# Nanobody designs against a Treponema RelE/StbE family toxin

The target is a RelE/StbE family addiction module toxin from Treponema.

Target sequence: MANNWIVEFYETKAGEKPSLDFINTLEIKLKAKVFRDLGLLENKGNELRLPYSQHIDDGIFELRTIQGNNIVRHLYFFIIEKKIIITHGFRKKTQKTPLSEIQRAKDYRTDYLNRNLEAGGKK

Starting nanobody, numbered sequentially along the chain: QVQLQESGGGLVQAGGSLRLSCAVSGIDVSKTQMYWYRQAPGKQRELVAIIMGSGETIYADSAKGRFTISRDNTKNTVYLQMDNLKPEDTAVYYCNAFDGDDDYWGQGTQVTVSS

Here is the predicted structure of the unmutated complex.
Amino acid sequence: MANNWIVEFYETKAGEKPSLDFINTLEIKLKAKVFRDLGLLENKGNELRLPYSQHIDDGIFELRTIQGNNIVRHLYFFIIEKKIIITHGFRKKTQKTPLSEIQRAKDYRTDYLNRNLEAGGKK
Amino acid sequence: QVQLQESGGGLVQAGGSLRLSCAVSGIDVSKTQMYWYRQAPGKQRELVAIIMGSGETIYADSAKGRFTISRDNTKNTVYLQMDNLKPEDTAVYYCNAFDGDDDYWGQGTQVTVSS
């Protein structure tokens, strides 16, 4: 039986997937590297550490992908049942993750949990 | 022991279609990142398509709109449907599985698209 964590891409109410939309803008080598790092995350889950991942704030984590001179980051959070939700991605512009990106991830988490609590309730 | 075996390659006229299969044993395709890559002579191997364990699919720009990756979990098999083929699609196509620790590769299947 597989013991992998399940990575899921957050989907807005309108049906958009911000992380996949971002990934689809990337050059093919960088895109491939992102999926390799997502595979590491699926395997390691909460055990994934630097240089690949770092806890940022209040249960928001950062997956760090480097391909040549290109650096992108994806924010994510954990939920029950070994699930990992990728909220969105962005290109690195500063060493410290901007507060706006952290807040964006928290807003997406709130939306995800609210809608999945209703779905989990079978309403 | 993990094994991947591609099939379905061959010679096809431009504008034609082929369906590649990758039969997998030793790991569960429904819980594994599965990839199609291709390599033309003298070129670097390049990504074509990915299917995640979740079922989410991703395509290289060259494949988007023409190629479809899918899987049959009961047969533990991954497919690449290739439509509207062009001579530049000529390459050896490889199936690849990544379980987060190890890569597994098939031996490849040749696709040749004649003009």

Every structure and binding outcome described here was computed, not measured.

## 1. Ile58Glu + Phe98Tyr

In the starting binder, Ile58 in CDR2 lay against the target's helical residues Lys31 and Phe35, and Phe98 in CDR3 rested on the target's Arg36 and Gly39. With both replaced, the design came out behind in the prediction, and the starting sequence remained the running best.

Tyr98 kept the same partners. Glu58 still touched Phe35 but formed no salt bridge with the target's Lys31, and the binder's own Lys31 lost its backbone hydrogen bond to target Asn4. An unpaired carboxylate beside an aromatic ring may have been costly, although this design alone could not separate the two changes.

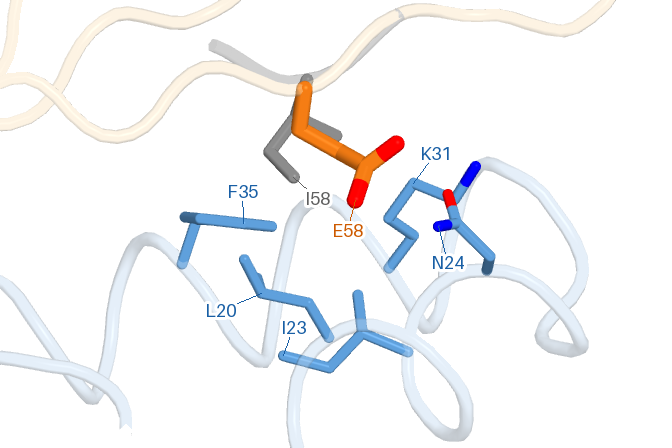
Ile58Glu near target Asn24, Lys31 and Phe35, with the old side chain in gray, the new one in orange and the target's residues in blue. Each close-up shows one of several predicted models, with close polar atoms joined by dashes; the discussion ignores those that don't recur across predictions.

## 2. Ile58Ala + Gly100Gln

Ile58, the neighbor of target Lys31 and Phe35, was shortened to alanine, while Gly100 in CDR3, which only grazed target Gly39, Leu40 and Asn43, became glutamine. Predicted affinity fell, and neither change was kept.

Ala58 retained only Phe35, and Gln100 hydrogen-bonded to target Asn4. New hydrogen bonds ran from binder Gln33, Gly53 and Ser54 to target Gly39, Glu42 and Val7, respectively, but binder Glu56 left target Leu20 and binder Ala60 left target Ile28. The binder seems to have shifted, trading nonpolar packing for polar contacts that did not make up the loss.

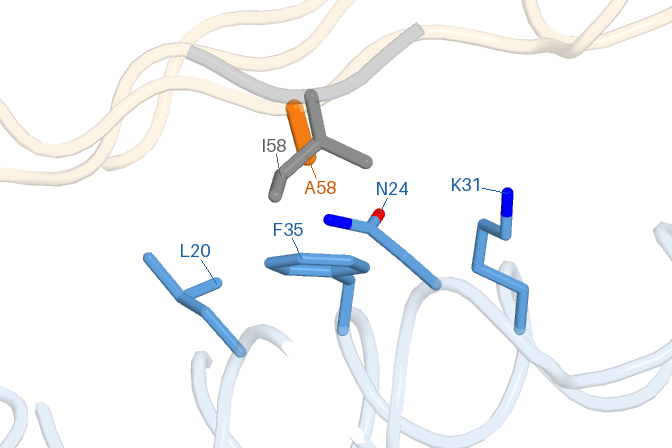
Ile58Ala beside target Leu20, Asn24, Lys31 and Phe35.

## 3. Thr32Asn

The binder's Thr32, in CDR1, had no stable contact with the target. Exchanging it for asparagine left computed binding about level, so the running best stood. Asn32 found no lasting partner either, which probably explains why the swap between small polar residues mattered little here.

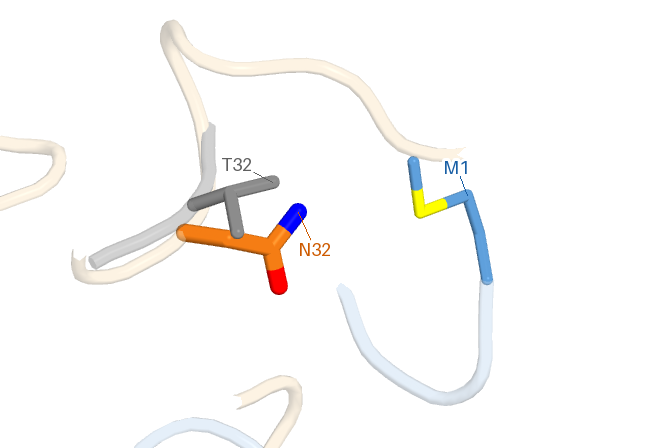
Thr32Asn with target Met1.

## 4. Ile58Ala + Asp101Phe

Alanine again replaced Ile58 beside target Lys31 and Phe35, this time with a change at Asp101 in CDR3, which hydrogen-bonded to target Asn43 and formed a salt bridge with target Lys44. The pair was predicted to be harmless but no improvement, and was not adopted.

Phe101 made no consistent contact. As in design 2, Ala58 touched only Phe35, the packing against target Leu20 and Ile28 disappeared, and binder Ser54 bonded to the backbone of target Val7. Those losses were evidently tolerable, which cast suspicion on Gln100 in design 2. The Asp101 salt bridge also looked dispensable.

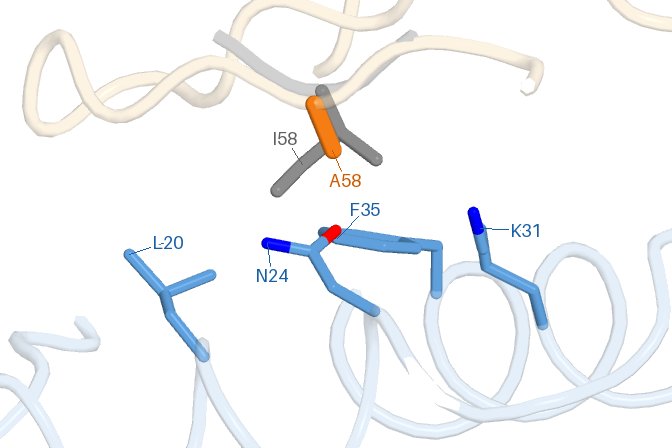
Ile58Ala with target Leu20, Asn24, Lys31 and Phe35 around it.

## 5. Gly100Gln

Glutamine was now introduced alone at the binder's Gly100, which sat lightly against target Gly39, Leu40 and Asn43. This design ranked far worse and was discarded.

The prediction could not place the binder reliably, so no new contacts could be read. Glycine may allow CDR3 a backbone shape or a close approach to the helix that a long side chain hinders. The milder loss in design 2 suggested that the cost depends on the surrounding sequence.

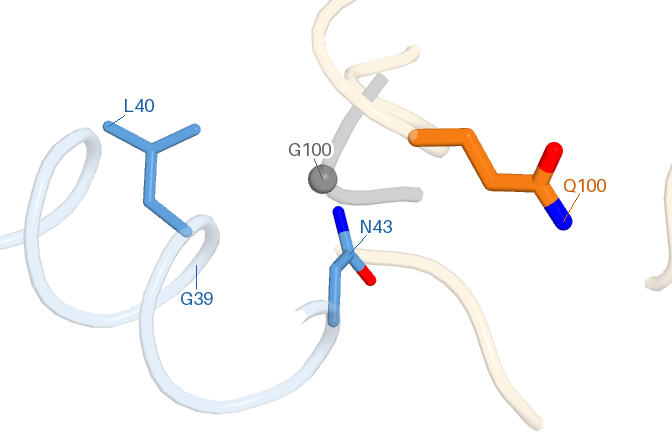
Gly100Gln next to target Gly39, Leu40 and Asn43.

## 6. Lys31His + Asp103Tyr

The binder's Lys31 in CDR1 hydrogen-bonded through its backbone to target Asn4, and Asp103 in CDR3 formed a salt bridge with target Arg36. Computed binding went down sharply when both were changed, and the running best stayed as it was.

No dependable binding arrangement emerged. Losing the carboxylate that paired with Arg36 is a plausible cause, since histidine could in principle have kept a backbone bond, but neither change was tested alone.

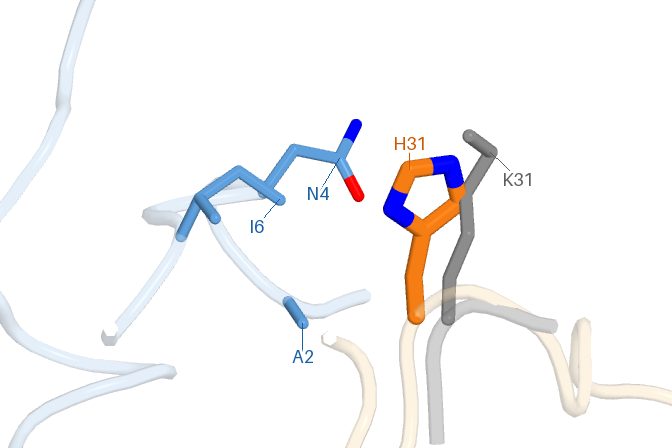
Lys31His near target Ala2, Asn4 and Ile6.

## 7. Asp99His

Asp99 in the binder's CDR3 made only glancing contact with target Asn43. Histidine in its place was predicted to be harmful and was dropped.

His99 leaned against Ala2 at the target's N-terminus, a contact that does not account for the decline. The aspartate may have helped to shape the loop or to complement the positive charges on this face of the target.

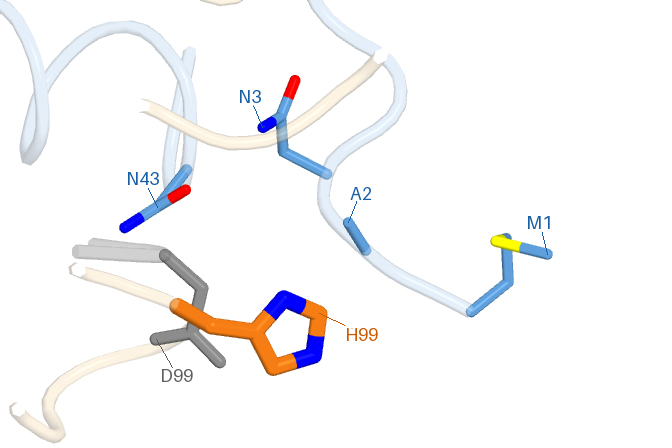
Asp99His with target Met1, Ala2, Asn3 and Asn43.

## 8. Gly100Glu

Glutamate was placed at the binder's Gly100, on the fringe of target Gly39, Leu40 and Asn43. The design came out far behind in the prediction, leaving the starting sequence as the running best.

Again the binder's position was too uncertain to interpret. Because neutral glutamine and charged glutamate behaved alike as single changes, added bulk or the loss of glycine's flexibility was a likelier cause than charge.

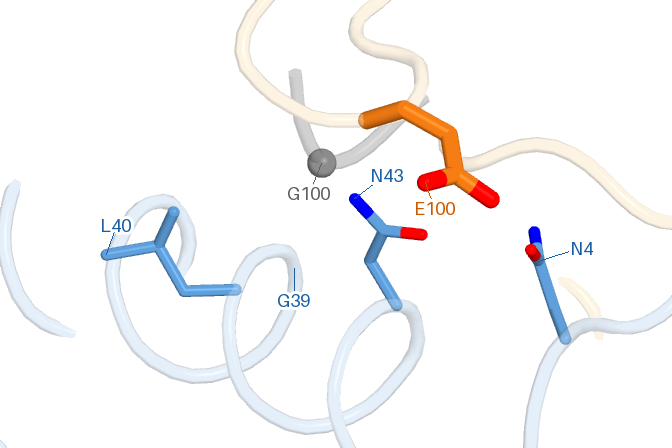
Gly100Glu, with the variant laid onto the earlier design's pose, near target Asn4, Gly39, Leu40 and Asn43.

## 9. Phe98Tyr

The binder's Phe98, lying over target Arg36 and Gly39, received a hydroxyl group with no accompanying change. Predicted affinity held roughly steady, and the change was not kept.

Tyr98 covered the same residues without adding a hydrogen bond, and the backbone bond from binder Lys31 to target Asn4 was lost. Both things had also happened in design 1, so Glu58 was the more likely source of that design's decline.

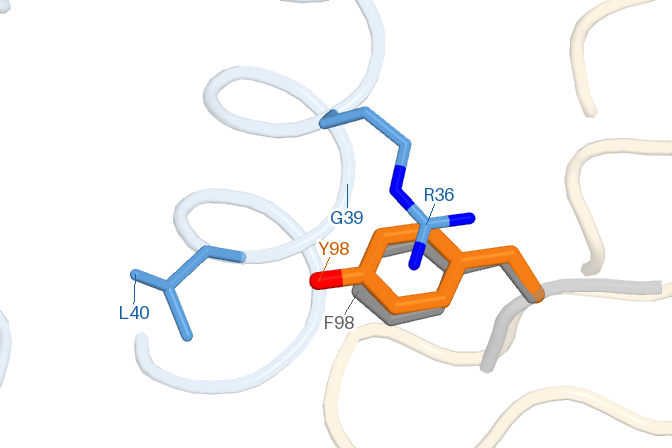
Phe98Tyr against target Arg36, Gly39 and Leu40.

## 10. Lys31Arg + Phe98Gln

Arginine replaced the binder's Lys31, whose backbone bonded to target Asn4, and glutamine replaced Phe98 over target Arg36 and Gly39. Predicted affinity rose, and this design became the running best, with both changes carried forward.

Gln98 preserved the packing and added a hydrogen bond to the backbone of Arg36. The binder's framework residue Tyr37 also gained a hydrogen bond to Arg36, while Arg31 merely brushed target Ala2, Asn3 and Asn4. A slim, flexible amide may satisfy the polar groups around Arg36 better than either aromatic ring did, but the gain belonged to the pair, as neither change was isolated.

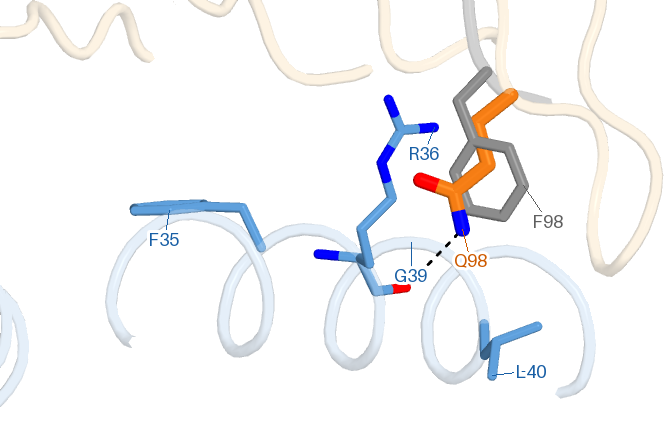
Phe98Gln beside target Phe35, Arg36, Gly39 and Leu40.

## 11. Val29Ile

Val29 in the binder's CDR1 had no persistent contact with the target. With isoleucine there, the design ranked about the same as the running best, which was retained. Ile29 also stayed clear of the interface, so its extra carbon presumably had nothing to offer binding.

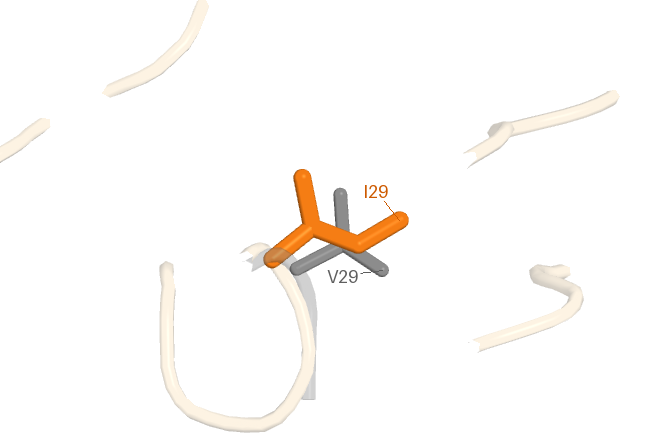
Val29Ile, with no target residue close enough to be drawn.

## 12. Ile58Leu

In the running best, the binder's Ile58 was in contact with target Phe35 alone. Its isomer leucine made no appreciable difference to computed binding and was not carried forward.

Leu58 reached the target's Lys31 as well as Phe35. Recovering that nonpolar contact seemed to be worth little, consistent with the tolerance of alanine in design 4.

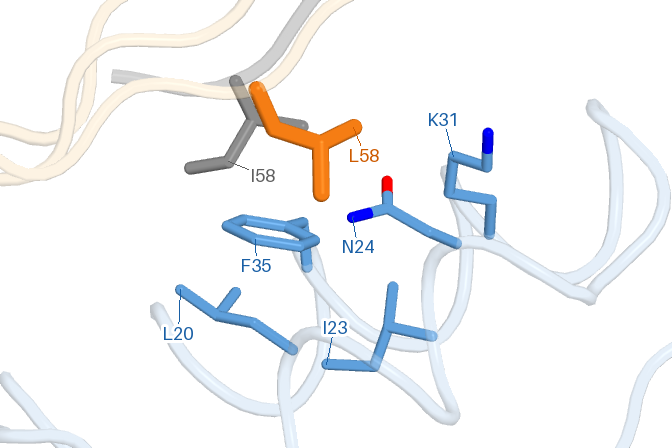
Ile58Leu among target Leu20, Ile23, Asn24, Lys31 and Phe35.

## 13. Ile50Lys + Asn96Asp

Ile50 in CDR2 sat against target Phe35, and Asn96 in CDR3 hydrogen-bonded to target Arg36. Giving both positions a charge made the design rank worse, so design 10 remained the running best.

Lys50 still touched Phe35, bonded to its backbone and formed a salt bridge with target Glu42. Asp96 paired with Arg36, binder Asp61 paired with the target's Lys31, and binder Gln33 settled against target Gly39 and Glu42. However, Gln33 lost its bond to the Phe35 backbone, binder Met52 came away from Phe35, and binder Leu47 left target Ile28. The salt bridges probably could not repay the disturbed packing and the cost of stripping water from charged groups, though either change could have been responsible.

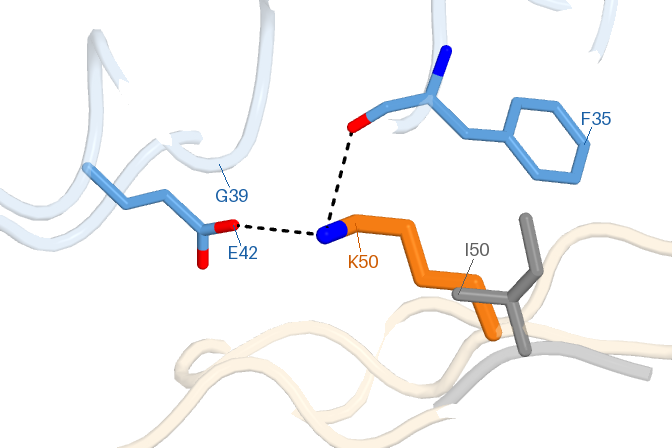
Ile50Lys with target Phe35, Gly39 and Glu42.

## 14. Gly53Asp + Tyr59Pro

Both of these CDR2 residues were in marginal contact, Gly53 with target Glu42 and Tyr59 with the target's Lys31. Computed binding went down, and the pair was set aside.

Asp53 pressed against Glu42, bringing negative charges together, while Pro59 stayed only loosely associated with Lys31. Binder Asp61 gained a salt bridge to that lysine, but binder Leu47, Met52 and Glu56 lost their packing with target Ile28, Phe35 and Leu20, respectively. Charge repulsion could explain the result, as could distortion of the binder's backbone by proline.

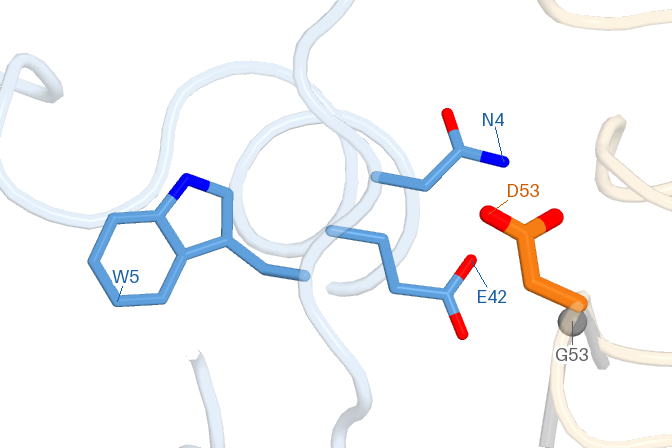
Gly53Asp near target Asn4, Trp5 and Glu42.

## 15. Thr32Asn

The change from design 3 was repeated in a binder that now carried Arg31 and Gln98, and in which Thr32 still lacked a steady target partner. This time the design came out ahead in the prediction and became the running best.

Asn32 only skimmed target Asn4 and Glu42, too little to explain the gain. It may have influenced the shape of CDR1 next to Arg31. A change that is neutral in one sequence can evidently be worth retesting after its neighbors have changed.

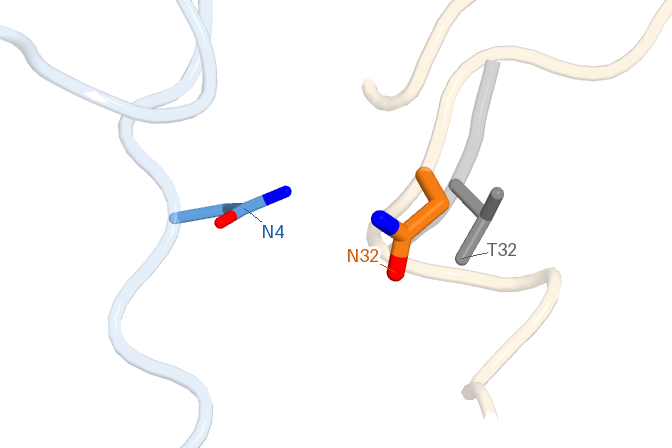
Thr32Asn with target Asn4.

## 16. Ile58Asn

The binder's Ile58, still resting on target Phe35, was exchanged for a polar residue of similar size. Asparagine was predicted to be helpful, and the design took over as the running best.

Asn58 stayed against Phe35 and hydrogen-bonded to the target's Asn24 and Lys31. Contacts seen in the starting complex also returned: binder Gln44 bonded to target Lys29, the backbone of binder Tyr59 bonded to the target's Lys31, and binder Ala60 met target Ile28. This site borders both an aromatic ring and polar side chains, and a short neutral amide apparently suited that mixture. Alanine, leucine and isoleucine cannot make such side-chain bonds, and the longer, charged glutamate had not made them.

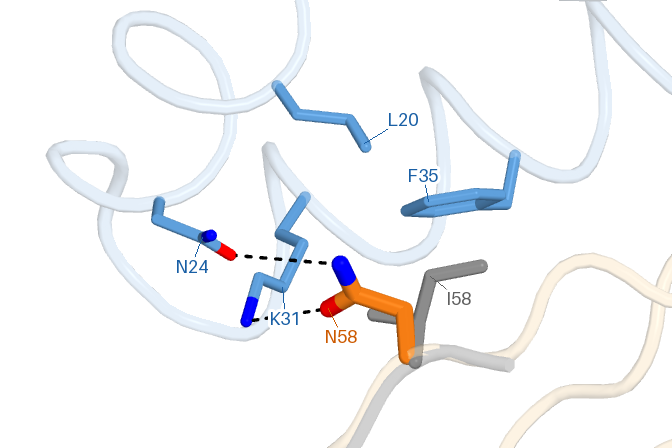
Ile58Asn beside target Leu20, Asn24, Lys31 and Phe35.

## 17. Asp101Tyr

By this stage the binder's Asp101 had only slight contact with target Leu40 and Lys44. Tyrosine left predicted affinity essentially unchanged, so the running best kept its aspartate.

Tyr101 lay across target Leu40, Lys44 and Tyr52, yet the added contact brought no clear benefit. Together with Phe101 in design 4, this suggested a permissive position at the rim of the interface.

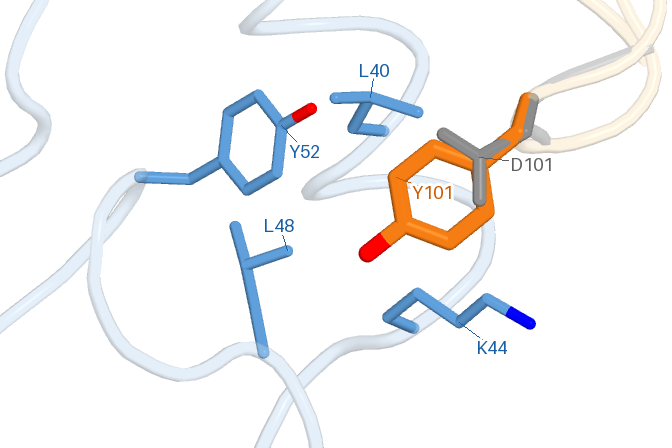
Asp101Tyr with target Leu40, Lys44, Leu48 and Tyr52.

## 18. Ser54Arg + Asp101Gly

Ser54 in CDR2 lightly touched target Glu42 and the strand residues Ile6, Val7 and Glu8, while Asp101 remained at the edge of target Leu40 and Lys44. The design ranked worse, and neither change was adopted.

Arg54 lay against Ile6 without forming a salt bridge to either glutamate, and Gly101 just reached Leu40. Binder Met52 lost its contact with target Leu38, and the backbone of binder Gly53 lost its hydrogen bond to Glu42. Since these losses were in CDR2, the bulky arginine may have displaced that loop, although glycine could also have loosened CDR3.

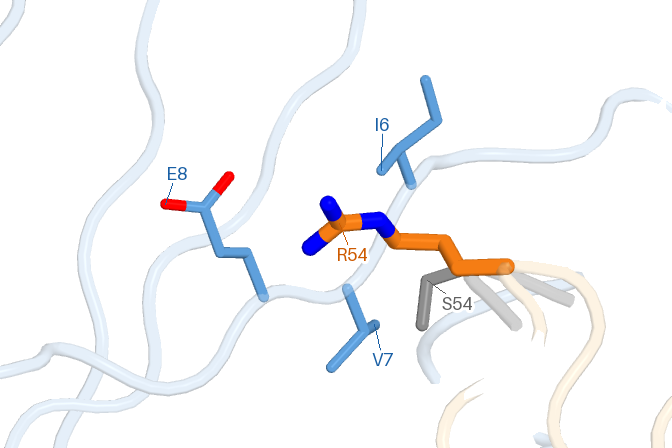
Ser54Arg alongside target Ile6, Val7 and Glu8.

## The final design and what the target wants

The best design overall was design 16, carrying Lys31Arg + Thr32Asn + Ile58Asn + Phe98Gln. It ranked far better than the starting nanobody, and its interface was predicted with confidence.

Final sequence: QVQLQESGGGLVQAGGSLRLSCAVSGIDVSRNQMYWYRQAPGKQRELVAIIMGSGETNYADSAKGRFTISRDNTKNTVYLQMDNLKPEDTAVYYCNAQDGDDDYWGQGTQVTVSS

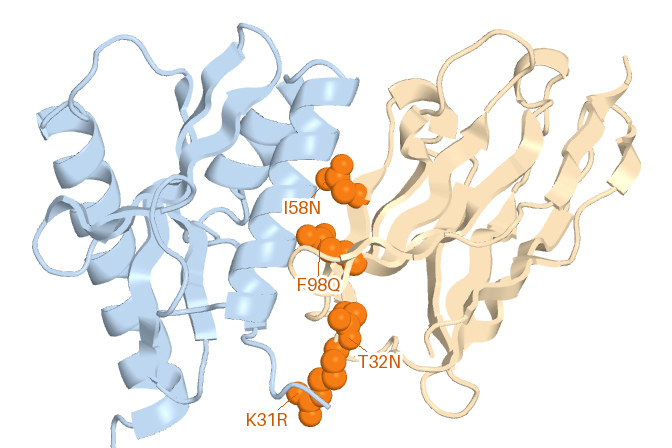
The whole final complex, with the target in pale blue, the binder in pale orange and the side chains that differ from the start as orange spheres.

The predictions favored a binder that grips the target's helix around Phe35 and Arg36. Phe35 was best served by nonpolar side chains at binder Ile50 and Met52, with the methionine also reaching target Val7, Phe9 and Leu38, while binder Gln33 and Tyr35 bonded to the Phe35 backbone. Arg36 was surrounded by polar partners: hydrogen bonds from binder Tyr37, Asn96 and Gln98, and a salt bridge from Asp103.

Further along the helix, the predictions favored a short neutral amide at binder position 58, bonding to target Asn24 and Lys31, with binder Leu47 and Ala60 covering target Ile28. Binder Glu56 paired with target Lys17, and binder Gln44 bonded to target Lys29. In CDR1, the preferred sequence had Asn32 beside Arg31, whose backbone bonded to target Asn4. Binder Lys64 remained close to the like-charged target Lys31, and no change there was tested.

Above all, the predictions favored keeping the binder's Gly100, along with Asp99 and the small Gly53 and Ser54 in CDR2. Designs with a charge at positions 50 and 96, an acid at 53 or 58, proline at 59 or arginine at 54 came out behind, and the one lacking Asp103 far behind, though each of these changes came in a pair. Aromatic residues at 101 and a larger side chain at 29 offered no predicted gain. Overall, the computed results favored neutral hydrogen bonds that preserved the packing around target Phe35 over salt bridges gained at its expense.